Target, TfoX N-terminal domain-containing protein from Actinomycetes (possibly one domain of it): MSGNRELAQHVLDQVEDAADGMTLRRFFGGWALCHRGRQVGMVMDTLFVKVADDERLSWEAAGRRPFAYQAAGRTVTVRAYYSVPDEVLDDREALADLIRHAISTSSQNART
Starting binder, a nanobody: QVQLQESGGGLVQAGGSLRLSCAASRSISSLYFLNWYRQPPGMQRELVATINNKDNTFYADSVKGRFTISRDRARNTVYLQMNSLKPEDTGVYYCNAALRAPWYRNREEYWGQGTQVTVSS

Backbone model:
């Protein structure tokens, strides 16, 4: 149960100086990474981050997969979130930049 | 530094074809991703085709089956073959090269100046 928590806390620690208002919210099967209440990522078996619509193809071309889960016997694919390579999880600057970009993307797409 | 220069744009009737070329000032074998973007009138620039350093190709849904990206490593040139053109394909087409993966914000991207494609109905 706590394994995903450890990764989620690691991510939060890496980015807490990059943006104020970063929090974790318990999520069935893992943790939502939020900026001021707006989800910008999630931690499951790895970190998934929000990716802009016009960036999806480049992430797929680089071998990343969208977040997916099982519901009612079918696979649901959420093309708003893509897996982050393990080497980025240990690169504080790269991770902070990526989360700042995910924050910007979340504001643009979910703006009301 | 990489310089990119597009050519091959123009006016074409719907249903027609165009082949865009993008000449690079250095070997394209060292470039991580080679891309074609387009900017329709009054809209944001959008990625339409990508070829990675292993020559795997990826396409936006709106152009899949109609557009083909390819490269000629000997000529340092990237191509976009555009078939079955529609008025909705009208826009400025940009060649783009990136030296790093998309999860790095400093991706070391280089852009051409663009070539106009106009598809009349």
């Amino acid at each position: 149960m706590s394994g995903n928590r450890e990764l989620a806390q690691h991510v939060l620690d890496q980015v807490e100086d990059a943006a104020d208002g970063m929090t974790l919210r318990r999520f069935f099967g893992g943790w939502a990474l939020c900026h001021r209440g707006r989800q910008v990522g999630m931690v499951m078996d790895t970190l998934f981050v929000k990716v802009a619509d016009d960036e999806r193809l480049s992430w797929e071309a680089a071998g990343r997969r969208p977040f997916a889960y099982q519901a009612a016997g079918r696979t649901v694919t959420v093309r708003a979130y893509y897996s982050v390579p393990d080497e980025v999880l240990d690169d504080r600057e790269a991770l902070a930049d990526l989360i700042r970009h995910a924050i910007s993307t979340s504001s643009q797409n979910a703006r009301t | 530094q990489v310089q990119l220069q597009e050519s091959g744009g123009g006016l074409v009737q719907a249903g027609g074809s165009l082949r865009l070329s993008c000449a690079a000032s250095r070997s394209i074998s060292s470039l991580y991703f080679l891309n074609w973007y387009r900017q329709p009138p009054g809209m944001q620039r959008e990625l339409v085709a990508t070829i990675n350093n292993k020559d795997n190709t990826f396409y936006a849904d709106s152009v899949k089956g109609r557009f083909t990206i390819s490269r000629d490593r000997a000529r340092n040139t990237v191509y976009l073959q555009m078939n079955s053109l529609k008025p909705e394909d009208t826009g400025v087409y940009y060649c783009n090269a990136a030296l790093r993966a998309p999860w790095y914000r400093n991706r070391e991207e280089y852009w051409g100046q663009g070539t106009q494609v106009t598809v009349s109905s």

Residue numbers simply count along each chain as shown, so they do not follow an antibody numbering scheme. The binder sits on a mostly helical surface of the target. At its center are the small residues A61 and A62, flanked by L57, S58 and W59. Nearby lie R64, P85, V88, A94 and L98, and the acids D54, E55, E60, E87, D91 and D97 give the rim a largely negative character. In the starting design, F33 in CDR1, L47 in the framework, T50, N52 and F58 in CDR2, and P102, W103, Y104 and R105 in CDR3 all reach this surface. The N52 side chain hydrogen-bonds to the backbone of A61.

Every structure and effect described here is computed by a model and, however likely, has not been tested by experiment.

Q: R100 is in CDR3 of the binder, close to the residues that meet the target, but has no steady target contact itself. What does R100G do?

A: The substitution brings a predicted gain, so G100 enters the working design. G100 has no steady target contact either, so the contacts do not explain the result. One possible inference is that glycine, having no side chain, lets the loop settle more easily.

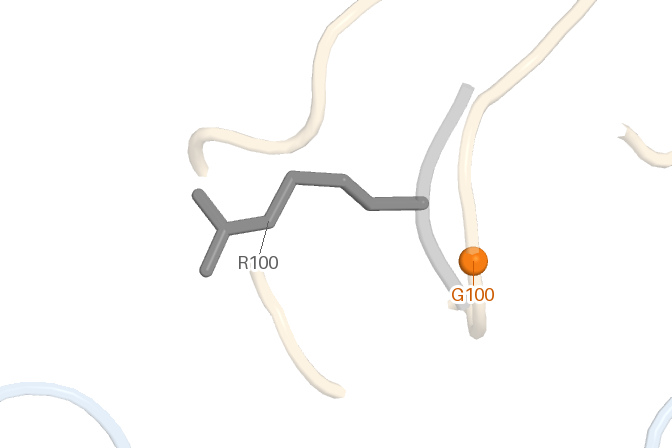
R100G in binder CDR3, with the old side chain in gray and the new residue in orange; no target residue (blue in these views) is close enough to be drawn. Only one of the repeated predictions is pictured each time, with dashes for its possible hydrogen bonds; the description keeps to bonds found in a majority of the models.

Q: Y59 lies in CDR2 and only grazes the target's L57. How does the candidate fare with Y59R, which trades an aromatic ring for a long, positive chain?

A: Predicted affinity is essentially unchanged, and the working design keeps Y59. R59 makes the same light contact with L57. The likely reason is that a side chain at the edge of the interface has little to lose or gain.

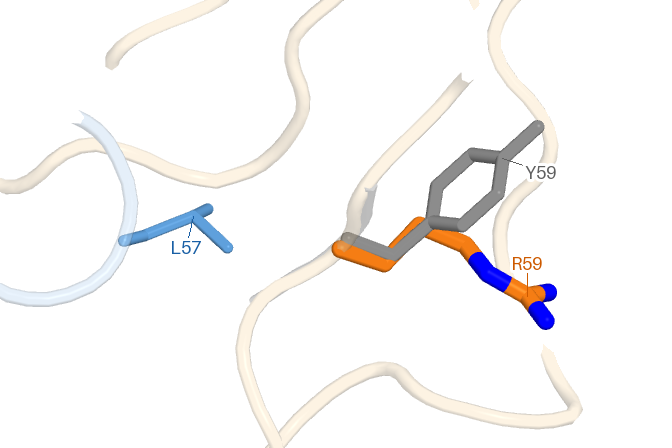
Y59R in binder CDR2, beside L57 of the target.

Q: T50, also in CDR2, rests its small side chain against the target's A61. What follows from T50R?

A: This substitution is predicted to be very harmful, and T50 stays. The model finds no reliable placement for R50, so no new contact can be read. Arginine is much larger than threonine and charged, which probably suits a close fit against a small alanine badly.

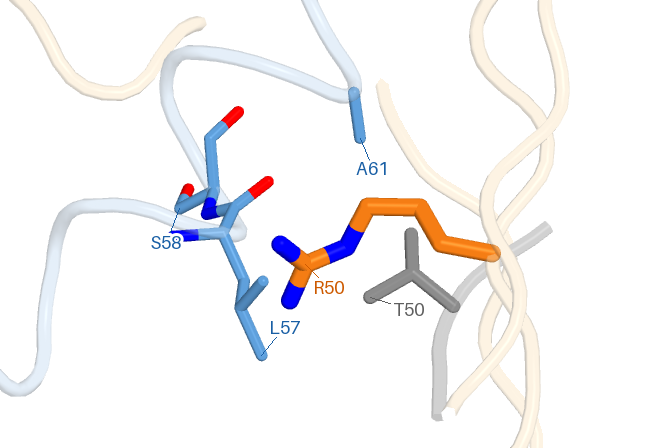
T50R in binder CDR2, with L57, S58 and A61 of the target.

Q: F33 in CDR1 lays its ring over the target's A61 and A62. What happens with F33V, which keeps the residue nonpolar but makes it much smaller?

A: A predicted loss, and F33 is retained. V33 has only a slight contact with A61, and P102 in CDR3 lets go of S58. The shorter side chain probably leaves part of the surface uncovered.

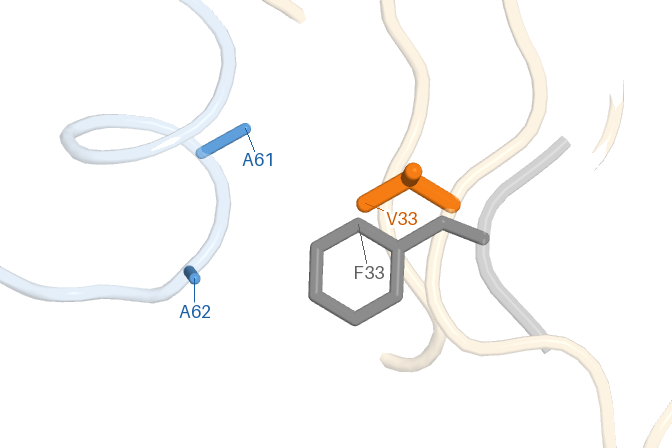
F33V in binder CDR1, facing A61 and A62 of the target.

Q: The same F33, still touching A61 and A62, can also become leucine. What does F33L do?

A: Predicted affinity is higher, and L33 joins G100 in the working design. L33 touches S58 and A61 of the target, giving up A62. Leucine is nonpolar like phenylalanine but less bulky, and it reaches farther than valine, so its size may simply suit this spot better.

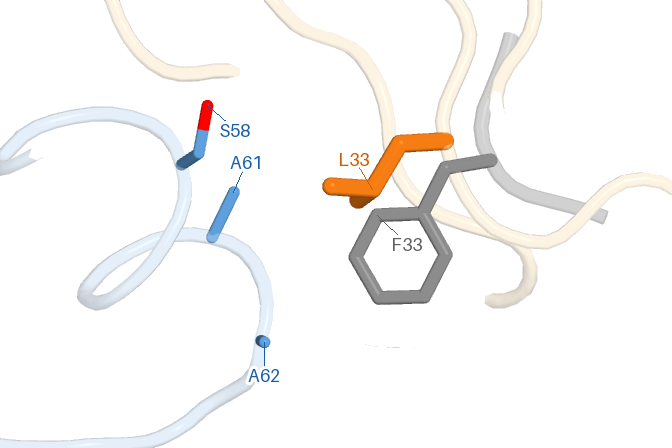
F33L in binder CDR1, with S58, A61 and A62 of the target.

Q: P102 in CDR3 touches S58, W59 and A62 of the target. How does the candidate with P102L compare?

A: The predicted loss is large, so P102 remains. The model gives no dependable position for L102, and its contacts cannot be judged. Leucine is nonpolar too, so polarity is not the issue; the likelier cause is losing proline's compact, rigid ring.

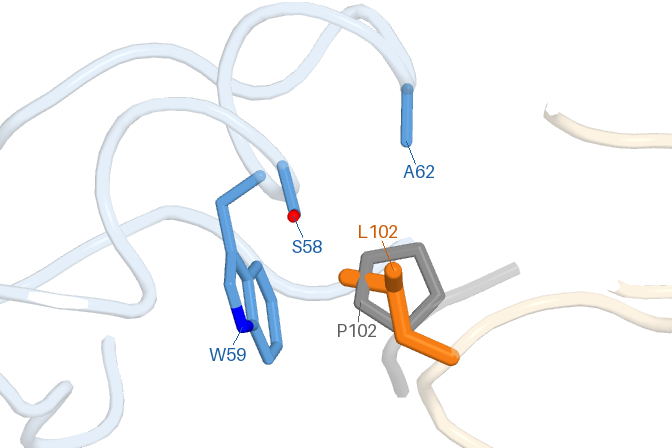
P102L in binder CDR3, with S58, W59 and A62 of the target.

Q: Y104 in CDR3 now leans on both V88 and A94 of the target. What does Y104L do, replacing the ring with a smaller nonpolar chain?

A: It is predicted to be harmful, and Y104 is kept. L104 holds no steady contact with the target. The inference is that leucine is too small to cover V88 and A94 as tyrosine does.

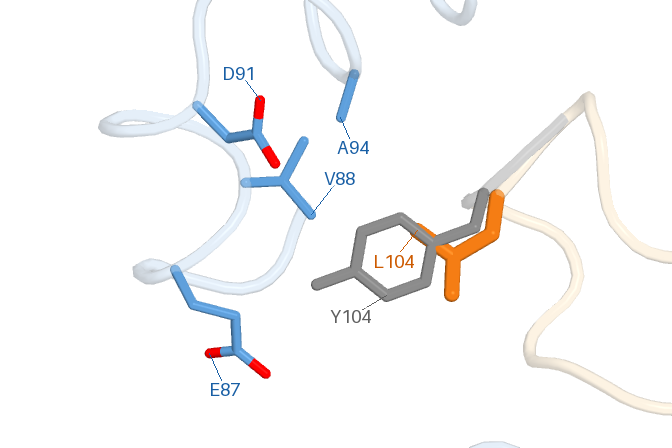
Y104L in binder CDR3, near E87, V88, D91 and A94 of the target.

Q: What if Y104, with its contacts to V88 and A94, becomes a short acid instead, as in Y104D?

A: The substitution is predicted to be harmless but no improvement, so the working design does not change. D104 also loses its steady target contacts, while N52 in CDR2 now touches A61 with its side chain as well. That added contact may offset some of the loss, but the contacts do not settle why aspartate is tolerated here better than leucine.

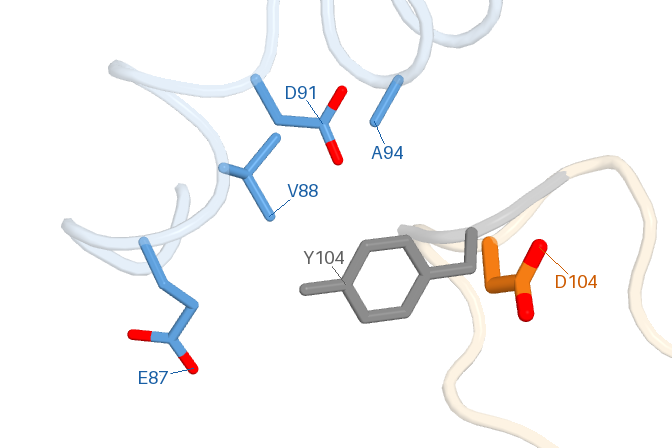
Y104D in binder CDR3, near E87, V88, D91 and A94 of the target.

Q: The target has acids near this position. Does Y104R, which gives up the ring over V88 and A94 for a positive charge, make use of them?

A: It does form a salt bridge with D91, yet predicted affinity is far lower, and Y104 stays. The contacts with V88 and A94 are gone, and L33 no longer touches S58. A new charge pair apparently does not make up for the disturbed packing, though the contacts alone do not account for so large a drop.

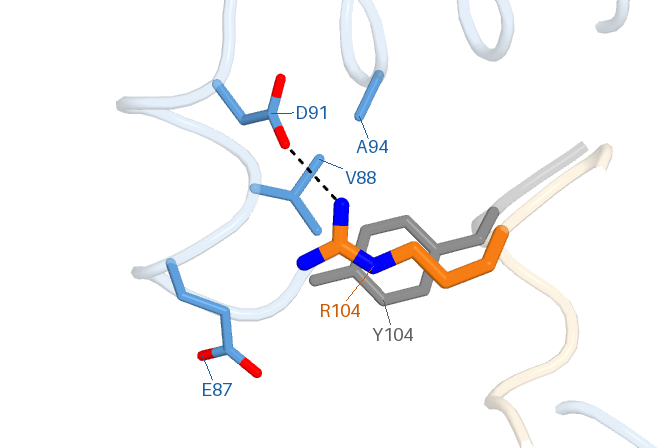
Y104R in binder CDR3, near E87, V88, D91 and A94 of the target.

Q: W103 in CDR3 has the widest reach in the binder, touching W59, A62, R64, P85, V88 and L98 of the target. What does W103Y do with a smaller aromatic ring?

A: A predicted gain, and Y103 is carried forward with G100 and L33. Y103 keeps W59, R64, P85 and V88 but gives up A62 and L98. Fewer contacts can still mean a better predicted fit, perhaps because the smaller ring is less crowded.

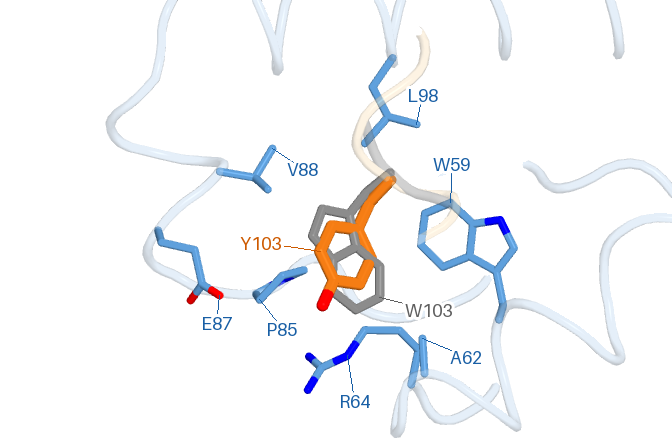
W103Y in binder CDR3, with W59, A62, R64, P85, E87, V88 and L98 of the target.

Q: Y103 now touches W59, R64, P85 and V88. Can a flexible, nonpolar chain take over, as in Y103M?

A: The candidate is predicted to bind far more weakly, and Y103 stays. M103 makes only faint contact with V88 and A94. Methionine has no aromatic ring to set against W59, R64 and P85, which is a plausible reason for the loss.

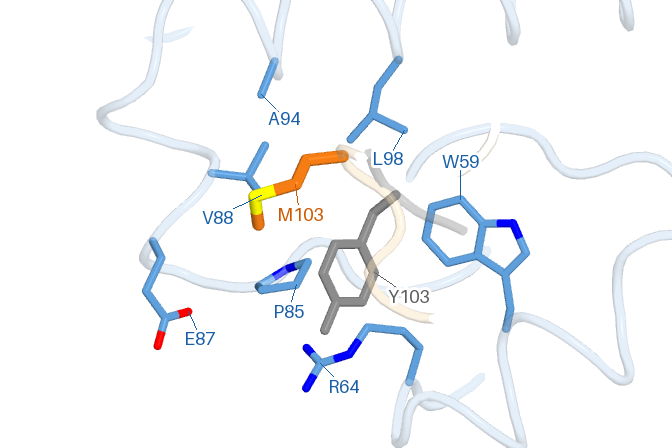
Y103M in binder CDR3, with W59, R64, P85, E87, V88, A94 and L98 of the target.

Q: Y103F keeps the ring that meets W59, R64, P85 and V88 and removes only the hydroxyl group. Is the ring enough?

A: Apparently not: a large predicted loss follows, and the working design is unchanged. F103 has no trustworthy placement in the model. Since the hydroxyl is the only difference, its polarity probably matters here, although no hydrogen bond from it to the target is seen.

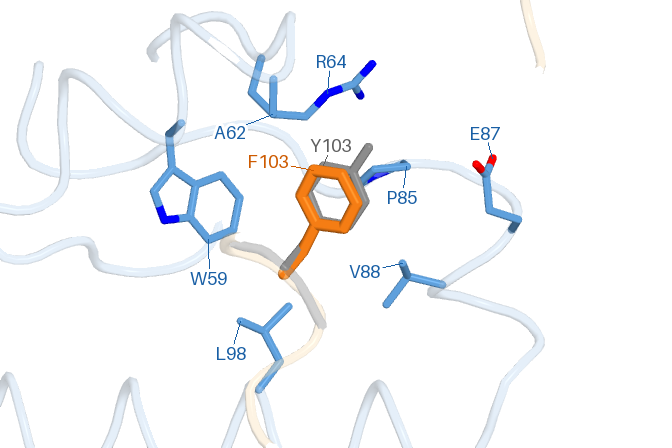
Y103F in binder CDR3, with W59, A62, R64, P85, E87, V88 and L98 of the target.

Q: Back in CDR2, Y59 still only brushes L57. What does Y59P do at this lightly used position?

A: It is predicted to be severely harmful, so Y59 is kept. P59 has the same slight contact with L57, so the contacts do not explain the drop. Proline restricts the backbone, and the likely inference is that CDR2 does not tolerate this.

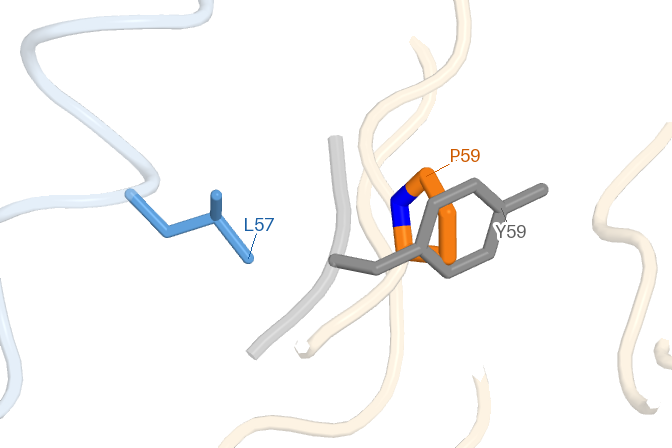
Y59P in binder CDR2, beside L57 of the target.

Q: F58 in CDR2 sits against E60 and A61 of the target. What does F58W do by enlarging the ring?

A: Predicted affinity falls sharply, and F58 remains. W58 touches the same two residues, E60 and A61, so the list of contacts does not reveal the problem. The extra bulk of tryptophan may strain the fit.

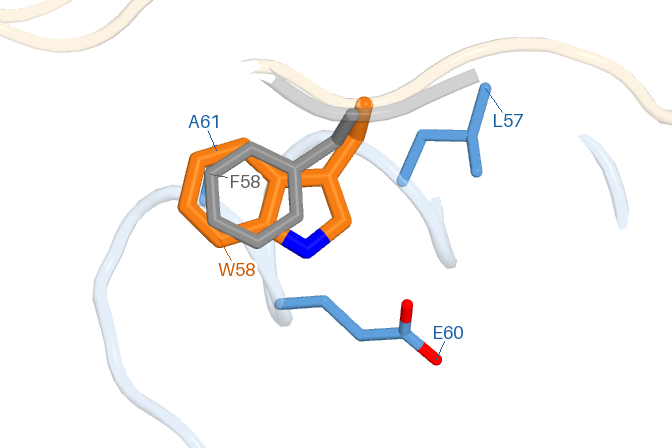
F58W in binder CDR2, with L57, E60 and A61 of the target.

Q: Y103 fills its place against W59, R64, P85 and V88. What is left with Y103G, which removes the side chain altogether?

A: The result is a large predicted loss, and Y103 stays. No reliable placement emerges for G103. Without a side chain, glycine cannot supply the ring or the polar group, which probably accounts for the result.

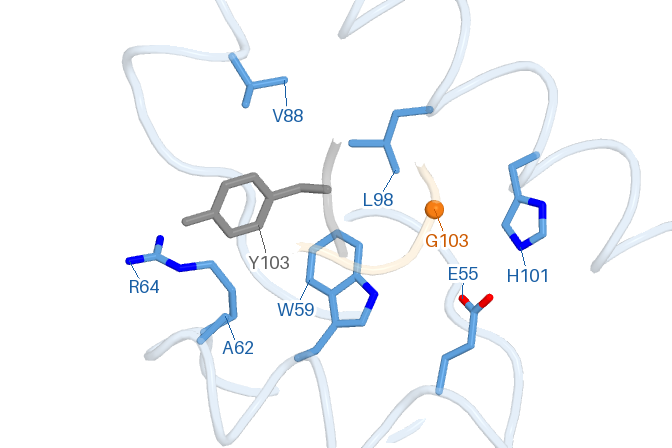
Y103G in binder CDR3, laid onto the pose of the design before it, with E55, W59, A62, R64, V88, L98 and H101 of the target.

Q: L33 in CDR1 touches S58 and A61. Isoleucine has the same size and polarity but branches closer to the backbone. Does L33I matter?

A: It is predicted to be strongly harmful, and L33 is kept. I33 has no steady contact with the target. As only the shape differs, the branch near the backbone is the likely culprit, and valine, which shares it, also did poorly here.

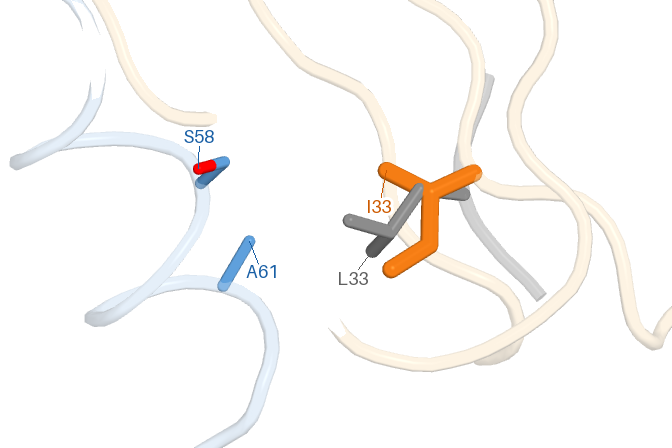
L33I in binder CDR1, facing S58 and A61 of the target.

Q: R105 in CDR3 forms a salt bridge with E55, touches D97, L98 and H101, and hydrogen-bonds to H101. What does R105E do by reversing the charge?

A: A predicted loss, and R105 stays. E105 keeps only its contact with D97. A negative side chain cannot pair with E55 and is likely to be repelled by both acids.

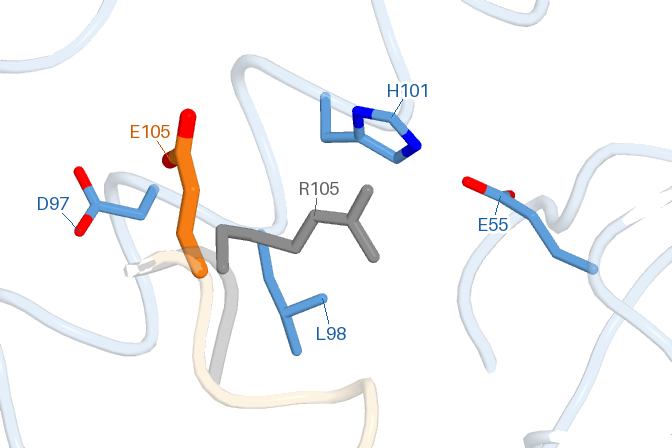
R105E in binder CDR3, with E55, D97, L98 and H101 of the target.

Q: P102 still touches S58, W59 and A62. How does P102I compare, with a branched nonpolar chain in place of the ring?

A: Predicted affinity is lower, and P102 keeps its place. I102 touches E55, S58 and W59; Y103 gains A62, and N106 gains a hydrogen bond to D97. But L33 loses both S58 and A61. The new contacts seem not to repay that loss, perhaps because the bulkier side chain shifts the neighboring loop.

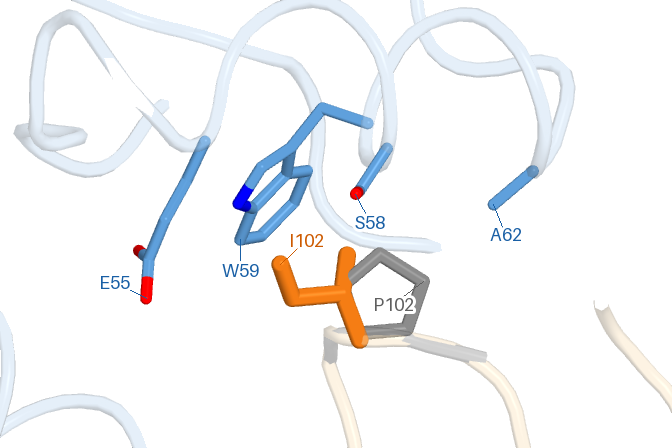
P102I in binder CDR3, with E55, S58, W59 and A62 of the target.

The best design carries R100G/F33L/W103Y, and its predicted gain over the starting design is large: QVQLQESGGGLVQAGGSLRLSCAASRSISSLYLLNWYRQPPGMQRELVATINNKDNTFYADSVKGRFTISRDRARNTVYLQMNSLKPEDTGVYYCNAALGAPYYRNREEYWGQGTQVTVSS

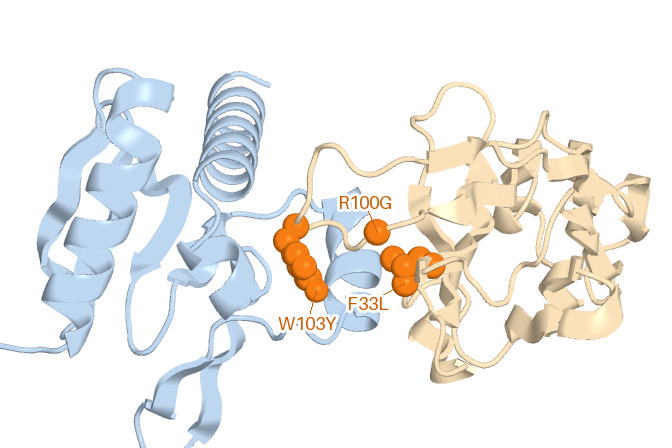
The whole complex, with the target in pale blue, the binder in pale orange, and the side chains that differ from the start as orange spheres.

What does this target want from a binder? The predictions favor a close, mostly nonpolar fit over A61 and its neighbors. At position 33 they favor leucine; phenylalanine is workable, while valine and isoleucine, both branched near the backbone, do worse. Position 50 suits the small threonine and not arginine. Position 58 favors phenylalanine over the larger tryptophan. N52 is worth keeping for its hydrogen bond to the backbone of A61, though no substitution tests it.

In CDR3, proline is favored at 102 over leucine and isoleucine. Position 103 calls for an aromatic ring that also carries a polar group: tyrosine is best, tryptophan next, and phenylalanine, methionine and glycine are all far worse than tyrosine. At 104, tyrosine covers V88 and A94; aspartate is tolerated, but leucine is worse and arginine much worse, even with its salt bridge to D91. At 105, a positive charge suits E55 and D97, and a negative one should be avoided.

Away from the main contacts, glycine is favored over arginine at 100 for reasons the contacts do not show. Position 59 accepts tyrosine or arginine but not proline. The wider lesson is that a new contact or charge pair is predicted to help only if the surrounding fit survives.